Target, a DinB family protein from Rubinisphaera brasiliensis: MSLASQFLPEFDEEMASTRRVLERLPDDKVNWKAHPRSNSIGWVAGHMSEIPGWTIDIINRYEMDAADEDQPRPDQTRQFYLELFDKNVHNAREALLNTDDAHLEQQWTFYWQKQEVFRMPRIDVLRKWVLRHIIHHRGHMCVYYRLNDIPVPGMYGPSADDAGV

Starting design, a 66-residue minibinder: MNEFAEEVARFFVSKAKGEGFNDDEIEALESFVDYLESKALDPDNDEDVEMFERLKSILAEAKAAQ

This is the structural model for those sequences.
Amino acid sequence: MSLASQFLPEFDEEMASTRRVLERLPDDKVNWKAHPRSNSIGWVAGHMSEIPGWTIDIINRYEMDAADEDQPRPDQTRQFYLELFDKNVHNAREALLNTDDAHLEQQWTFYWQKQEVFRMPRIDVLRKWVLRHIIHHRGHMCVYYRLNDIPVPGMYGPSADDAGV
Amino acid sequence: MNEFAEEVARFFVSKAKGEGFNDDEIEALESFVDYLESKALDPDNDEDVEMFERLKSILAEAKAAQ
Repeated sequence: MSLASQFLPEFDEEMASTRRVLERLPDDKVNWKAHPRSNSIGWVAGHMSEIPGWTIDIINRYEMDAADEDQPRPDQTRQFYLELFDKNVHNAREALLNTDDAHLEQQWTFYWQKQEVFRMPRIDVLRKWVLRHIIHHRGHMCVYYRLNDIPVPGMYGPSADDAGV
Repeated sequence: MNEFAEEVARFFVSKAKGEGFNDDEIEALESFVDYLESKALDPDNDEDVEMFERLKSILAEAKAAQ
């Protein structure tokens, strides 16, 4: 089984679960923070909406310079985040369908102004900086939802609010 | 700050613990400090502010060693 054909079903499952979290975001809670050192719900939602889009740059480029990264303002609406997320997931899925193992095994480099910050195979960047990364933020978001009495979707198994799938 | 900016910050912190900075590395660090100040720093996030101040201190020490 190819790297893309192993990664894609996992990507689809995790993005579907992530979407269920974004679907429950209440617009009046976007500025809420669990702690002064924590990011707001809106910041995390924007970040989760952008992460799938990084897949495109990881597949279609040899490198990226961090100076050009933008994220939506942390005070957008649920609908804004869902539309951004869906667009990014669609485009990411297209990139994954059109790549191959040889390309995914090639080194990809992350720079700051010509300084090599890290280099690793594209598949490892996708697993760390897209897949594991969005799951990490989603975990925080579920806790933030619970703290605000927002219904938490089931992840892998049930929650108090949802039977899961 | 986002996770890419955090990775860049960790890169420069790690360099400061090692052999020091050459001129190109000082220029890159200065550019990153300016980027944080103008764009990426969340001034209401205490960890961002602490990292920013740490990086400014590293930059000042690196320039002094030139």

The target site includes a histidine cluster (His47, His133, His137), a hydrophobic surface (Trp54, Phe110, Trp112, Val117, Phe118, Trp129) and a loop bearing Arg37. The binder's first helix meets the histidines and the hydrophobic surface, its second lies against Trp112, and its third approaches Arg37. Nothing here has been measured at the bench: structures and outcomes alike are computed. Each design is made from and compared with the reference, meaning the best design so far.

## Design 1

Phenylalanine in place of Tyr35, with asparagine in place of Asp44, seems to leave predicted affinity intact. Either ring at position 35, on the second helix, rests against target Trp112, suggesting that the hydroxyl is dispensable. Loop residue Asp44 only grazes target Lys33 and Pro36, and asparagine grazes Pro36 alone. Neither mutation is kept.

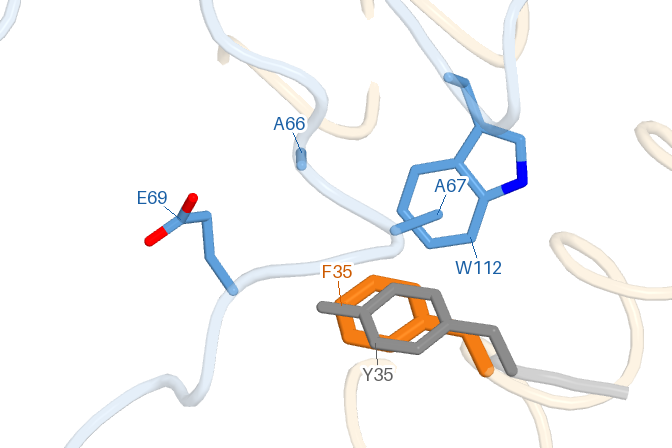
Phenylalanine (orange) in place of Tyr35 (gray), with target residues including Glu69 and Trp112 in blue. Only one of the repeated predictions is pictured each time, with dashes for its possible hydrogen bonds; the text counts only contacts that most of the models share.

## Design 2

The binder bearing valine in place of Phe4 and phenylalanine in place of Tyr35 is predicted to perform like the reference. Though smaller, Val4 on the first helix still reaches target Trp54, Phe110 and Trp129, so a ring appears unnecessary there. Phe35 adds target Gln71 to its Trp112 contact, and binder Ser31 gains a hydrogen bond to Trp112. The reference stands.

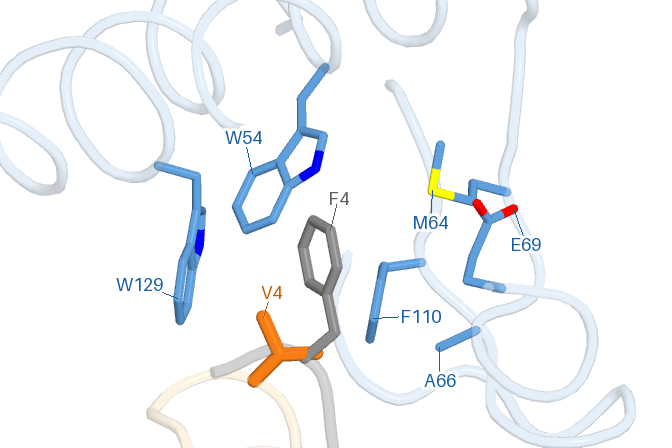
Valine in place of Phe4, with target Trp54, Phe110 and Trp129.

## Design 3

Think of asparagine in place of Asp24, plus alanine in place of Phe32, as a large downgrade to predicted binding. In the reference's second helix, Asp24 just brushes target Gln115, while Phe32 leans on target Trp112. The mutant cannot be placed reliably, so its contacts are unknown. Losing the ring beside Trp112 is a plausible cause, though it is not tested alone. Both mutations are dropped.

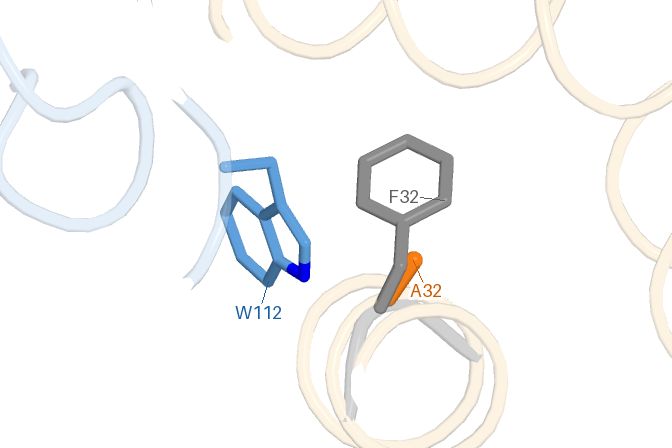
Alanine in place of Phe32 beside target Trp112, with the variant laid onto the reference pose.

## Design 4

Tyrosine in place of Phe4, with arginine in place of Glu25, is neutral for modelled binding. Tyr4 retains target Trp54, Phe110 and Trp129 and adds Met64 and Phe118. On the second helix, Arg25 hydrogen-bonds to target Gln115, which glutamate scarcely reaches. The extra contacts bring no clear benefit, and the reference is unchanged.

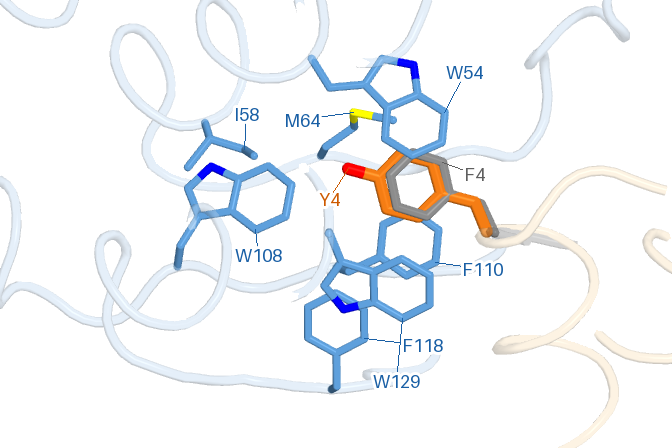
Tyrosine in place of Phe4, among target Trp54, Met64, Phe110, Phe118 and Trp129.

## Design 5

Methionine in place of Phe4, with lysine in place of Phe11, seems to preserve computed affinity. Flexible Met4 keeps the old aromatic neighbours and also reaches target Phe118. Further along the first helix, Lys11 retains target Val117 but trades contact with Gln115 for a hydrogen bond to the Glu116 backbone. Binder Glu50 loses its salt bridge to target Arg37. Gains and losses may cancel, and neither mutation is kept.

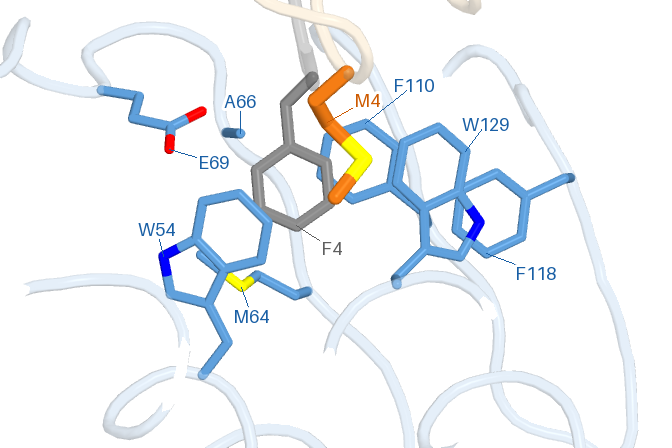
Methionine in place of Phe4, with target Trp54, Phe110, Phe118 and Trp129.

## Design 6

The binder bearing tyrosine in place of Phe4, valine in place of Ala28 and leucine in place of Asp46 is predicted to fall far short of the reference. No dependable complex emerges. In the reference, Ala28 sits against target Gln113 and Gln115 with its backbone hydrogen-bonded to Trp112, and Asp46 on the third helix touches target Arg37. Since Tyr4 is tolerated in design 4, crowding by branched valine or loss of an acid near the arginine seems more likely. All three are discarded.

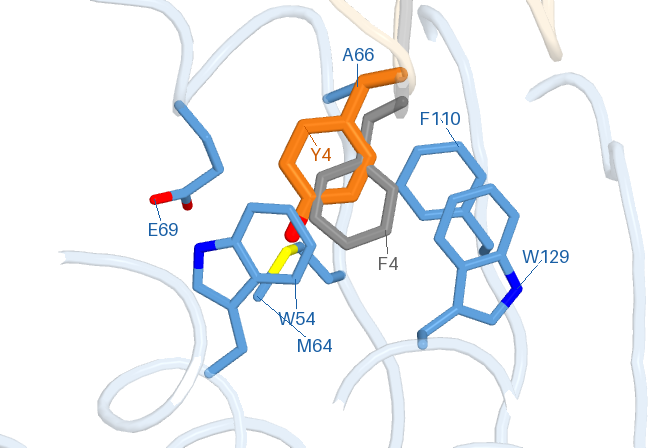
Tyrosine in place of Phe4, shown with target Trp54, Phe110 and Trp129.

## Design 7

Think of methionine in place of Asn2 and isoleucine in place of Phe4 as a neutral pair for predicted binding. Just ahead of the first helix, Met2 adds target Trp43 to asparagine's contact with His47. Ile4 holds target Phe110 and Trp129 but loses Trp54, again suggesting latitude in hydrophobic shape here. The reference stays.

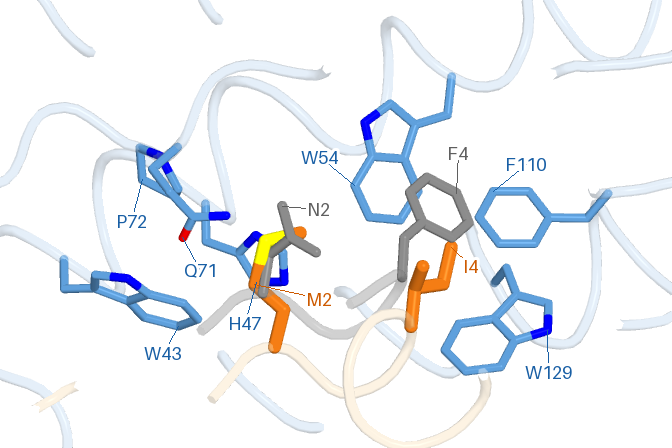
Methionine in place of Asn2 and isoleucine in place of Phe4, with target Trp43, His47, Phe110 and Trp129.

## Design 8

Histidine in place of Asn2, with tyrosine in place of Phe11, is neutral for computed binding. Position 2 shifts its contact from target His47 to Trp43. Tyr11 lies across target Gln115 and Val117 as phenylalanine does, which fits a conservative exchange of rings. The starting design remains the reference.

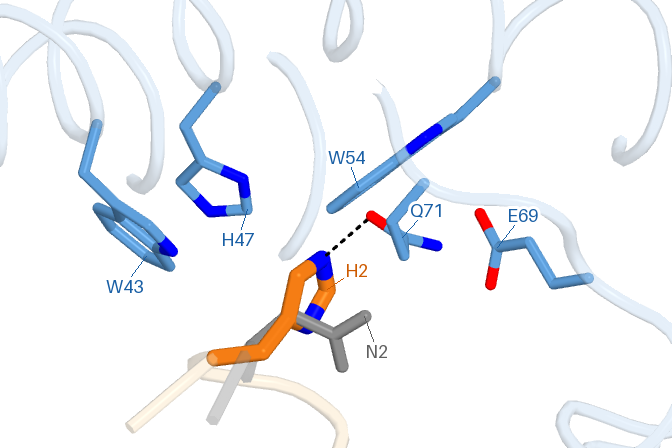
Histidine in place of Asn2, near target Trp43 and His47.

## Design 9

Histidine in place of Glu3, methionine in place of Glu7 and glutamine in place of Ala28 seem to diminish predicted affinity sharply. In the reference's first helix, Glu3 hydrogen-bonds to target His47, His133 and His137, and Glu7 lies along target Val117, Phe118 and Trp129. The mutant's placement is too uncertain to interpret. Removing the carboxylate from the histidines could be responsible, as could bulk at position 28 or the change at 7. None is retained.

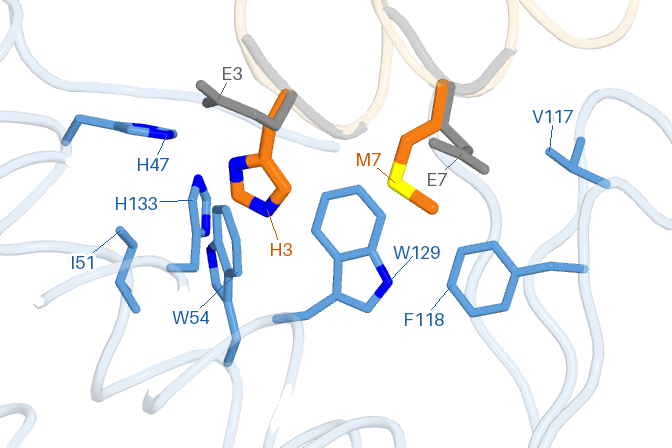
Histidine in place of Glu3 and methionine in place of Glu7, laid onto the reference pose near target His47, Phe118, Trp129 and His133.

## Design 10

The binder bearing aspartate in place of Asn2, methionine in place of Phe4 and phenylalanine in place of Tyr35 is predicted to outperform the reference. Each position keeps its target neighbours and extends its reach: Asp2 to Trp43, Met4 to Phe118 and Phe35 to Gln71. Met4 and Phe35 have already appeared in neutral designs, which hints at a benefit from another acid near the histidines, but the gain may need the combination. This becomes the reference.

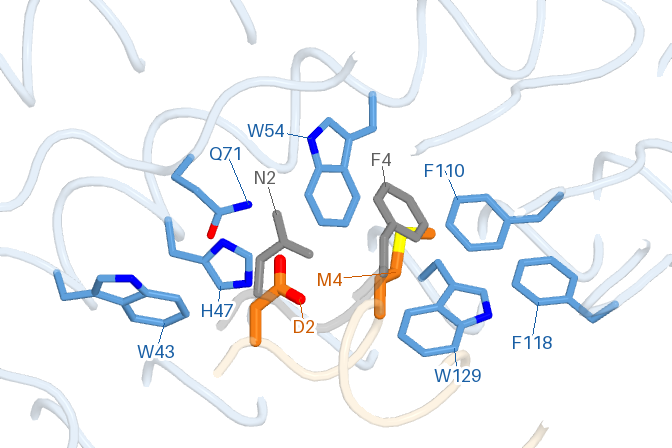
Aspartate in place of Asn2 and methionine in place of Phe4, with target Trp43, His47, Trp54 and Phe118.

## Design 11

Think of tyrosine in place of Met4, with alanine in place of Val8, as a severe downgrade to expected binding. In the reference, Met4 sits among the target's aromatic rings, and Val8, a helical turn away, meets target Phe110, Trp112 and Val117. The mutant has no trustworthy bound arrangement. Alanine may leave that surface underfilled, although tyrosine could also fit less well than it does in design 4. Both are dropped.

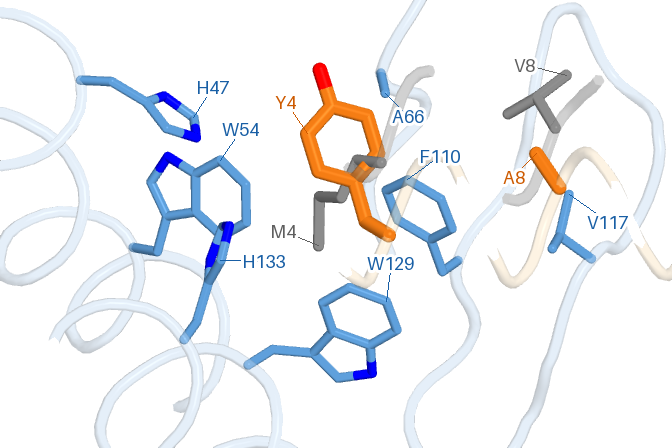
Tyrosine in place of Met4 and alanine in place of Val8, with target Trp54, Phe110, Val117 and Trp129.

## Design 12

Proline in place of Glu3, with isoleucine in place of Val8, is favorable for predicted binding. Pro3 gives up glutamate's hydrogen bonds to target His133 and His137, but stays against Trp129 and His133 and adds His136. Binder Asp2 takes over the bonds to His133 and His137, so the cluster still has a carboxylate partner. Proline generally suits the start of a helix, and Ile8 may fill the space by target Phe110, Trp112 and Val117 more fully than valine. Their contributions cannot be separated, and both enter the reference.

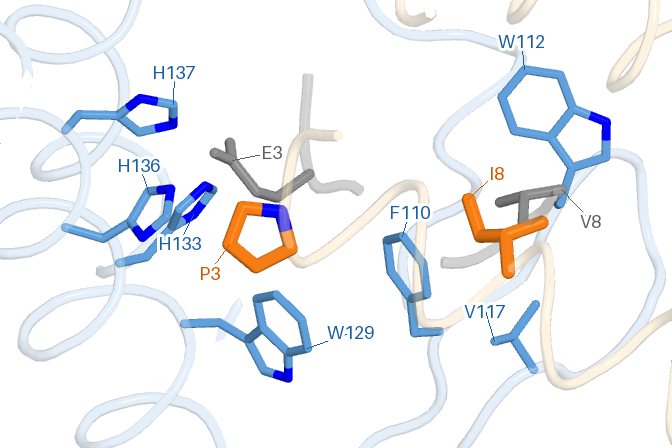
Proline in place of Glu3 and isoleucine in place of Val8, with target Phe110, Trp112, His133 and His136.

## Design 13

Alanine in place of Glu25 and glycine in place of Ala40 seem to enhance modelled affinity. Position 25 only skims target Gln115, before and after. In the loop following the second helix, Ala40 has no consistent partner, and Gly40 makes only glancing contact with target Arg37. The contacts do not explain the gain. Both mutations are carried forward.

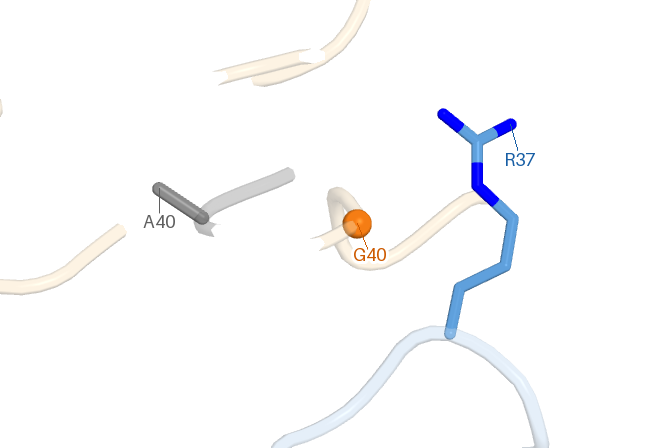
Glycine in place of Ala40 near target Arg37, with the old binder laid onto the new pose.

## Design 14

The binder bearing phenylalanine in place of Met4 and tryptophan in place of Ile8 is predicted to underperform the reference by a wide margin. The outgoing residues together cover target Trp54, Phe110, Trp112, Val117 and Trp129, while their replacements cannot be located with confidence. Phe4 is accommodated in the starting design, so the likelier problem is tryptophan's bulk, alone or beside that ring. The reference holds.

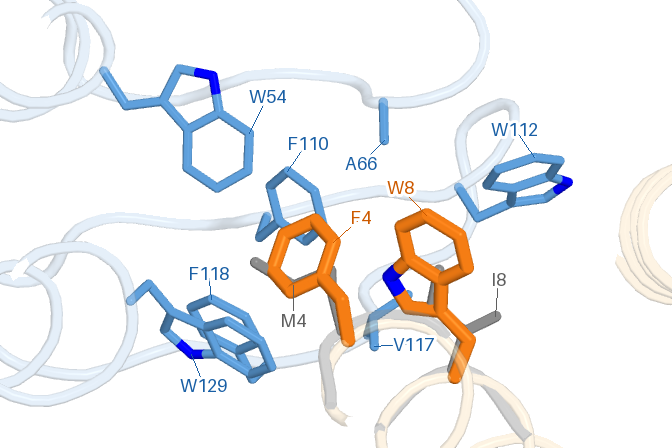
Phenylalanine in place of Met4 and tryptophan in place of Ile8, with target Trp54, Phe110, Trp112 and Val117.

## Design 15

Think of glycine in place of Phe35 and arginine in place of Pro43 as neutral for computed binding. Gly35 loses the contact with target Trp112, and binder Ser31 loses its hydrogen bond there. In the loop, Arg43 keeps proline's contacts with target His35 and Arg37 but puts positive charge near that arginine. The contacts do not explain why these apparent costs are tolerated. Neither mutation is adopted.

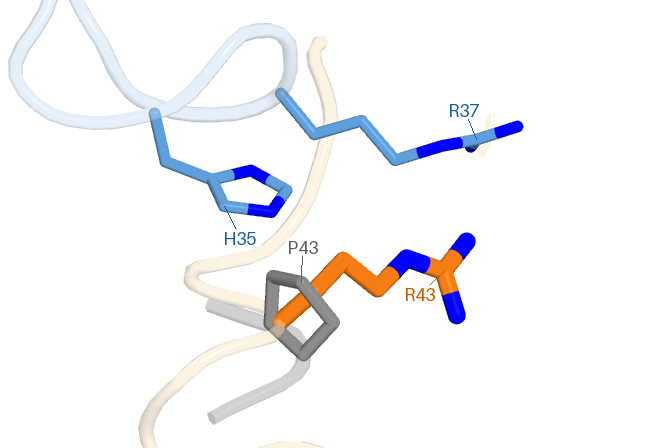
Arginine in place of Pro43, beside target His35 and Arg37.

## Design 16

Histidine in place of Phe11, with serine in place of Ala28, is unfavorable for predicted binding. Phe11 spans target Gln115, Glu116 and Val117, whereas His11 rests only on Val117 and hydrogen-bonds to the Glu116 backbone. Ser28 adds a hydrogen bond to the backbone of target Trp112 but loses Gln113, and binder Glu7 loses a salt bridge to target Lys128. The new bonds may not repay the lost contacts and the cost of stripping water from polar groups. Both mutations are dropped.

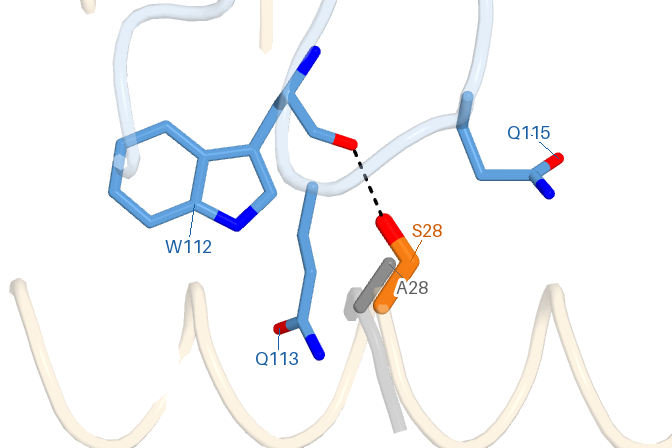
Serine in place of Ala28, with target Trp112, Gln113 and Gln115.

## Design 17

Aspartate in place of Lys39 and threonine in place of Pro43 seem to enhance predicted affinity. At the end of the second helix, position 39 exchanges contact with target Gln71 for a faint touch on target Asn39. Proline rests against target His35 and Arg37, whereas Thr43 hydrogen-bonds through its backbone to Arg37, including to that residue's backbone. Binder Asp42 also gains target Ser38. Freeing the backbone amide and reducing positive charge near Arg37 may both help. The pair is kept.

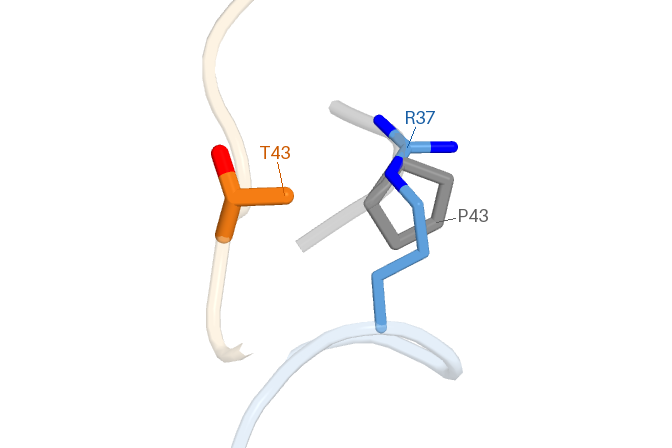
Threonine in place of Pro43 beside target Arg37, with the old binder laid onto the new pose.

## The resulting binder

Design 17 is the best overall, with predicted binding far better than the start's and a confidently modelled interface. It carries Asp2, Met4 and Phe35 from design 10, Pro3 and Ile8 from design 12, Ala25 and Gly40 from design 13, and its own Asp39 and Thr43.

Final sequence: MDPMAEEIARFFVSKAKGEGFNDDAIEALESFVDFLESDGLDTDNDEDVEMFERLKSILAEAKAAQ

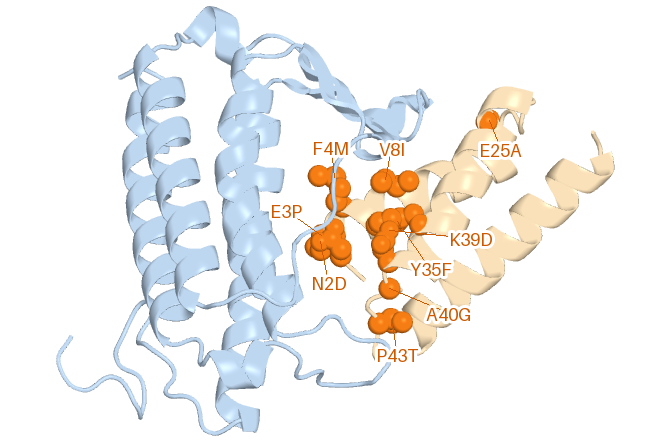
The whole final complex, with the target pale blue, the binder pale orange and side chains that differ from the start as orange spheres.

The predictions favor a carboxylate facing the target's histidines. In the final binder, Asp2 hydrogen-bonds to His47, His133 and His137, with Pro3 nestled alongside. For the target's aromatic surface, they favor a hydrophobic residue at binder position 4, where several shapes are tolerated, and a medium, branched one such as isoleucine at position 8.

Along the target stretch from Trp112 to Val117, the favored binder keeps rings at positions 11, 12 and 32, a small alanine at 28 and a hydrogen-bonding serine at 31, although 12 and 31 are never varied. The ring at 35 appears less important. Opposite target Arg37, the predictions favor a loop that offers backbone hydrogen bonds, as it does with Thr43.

The warnings are inferences from combined mutations. On that evidence, the predictions favor avoiding alanine or tryptophan at binder position 8, anything larger than alanine at 28, loss of the ring at 32, and changes that leave the target's histidines without an acidic partner.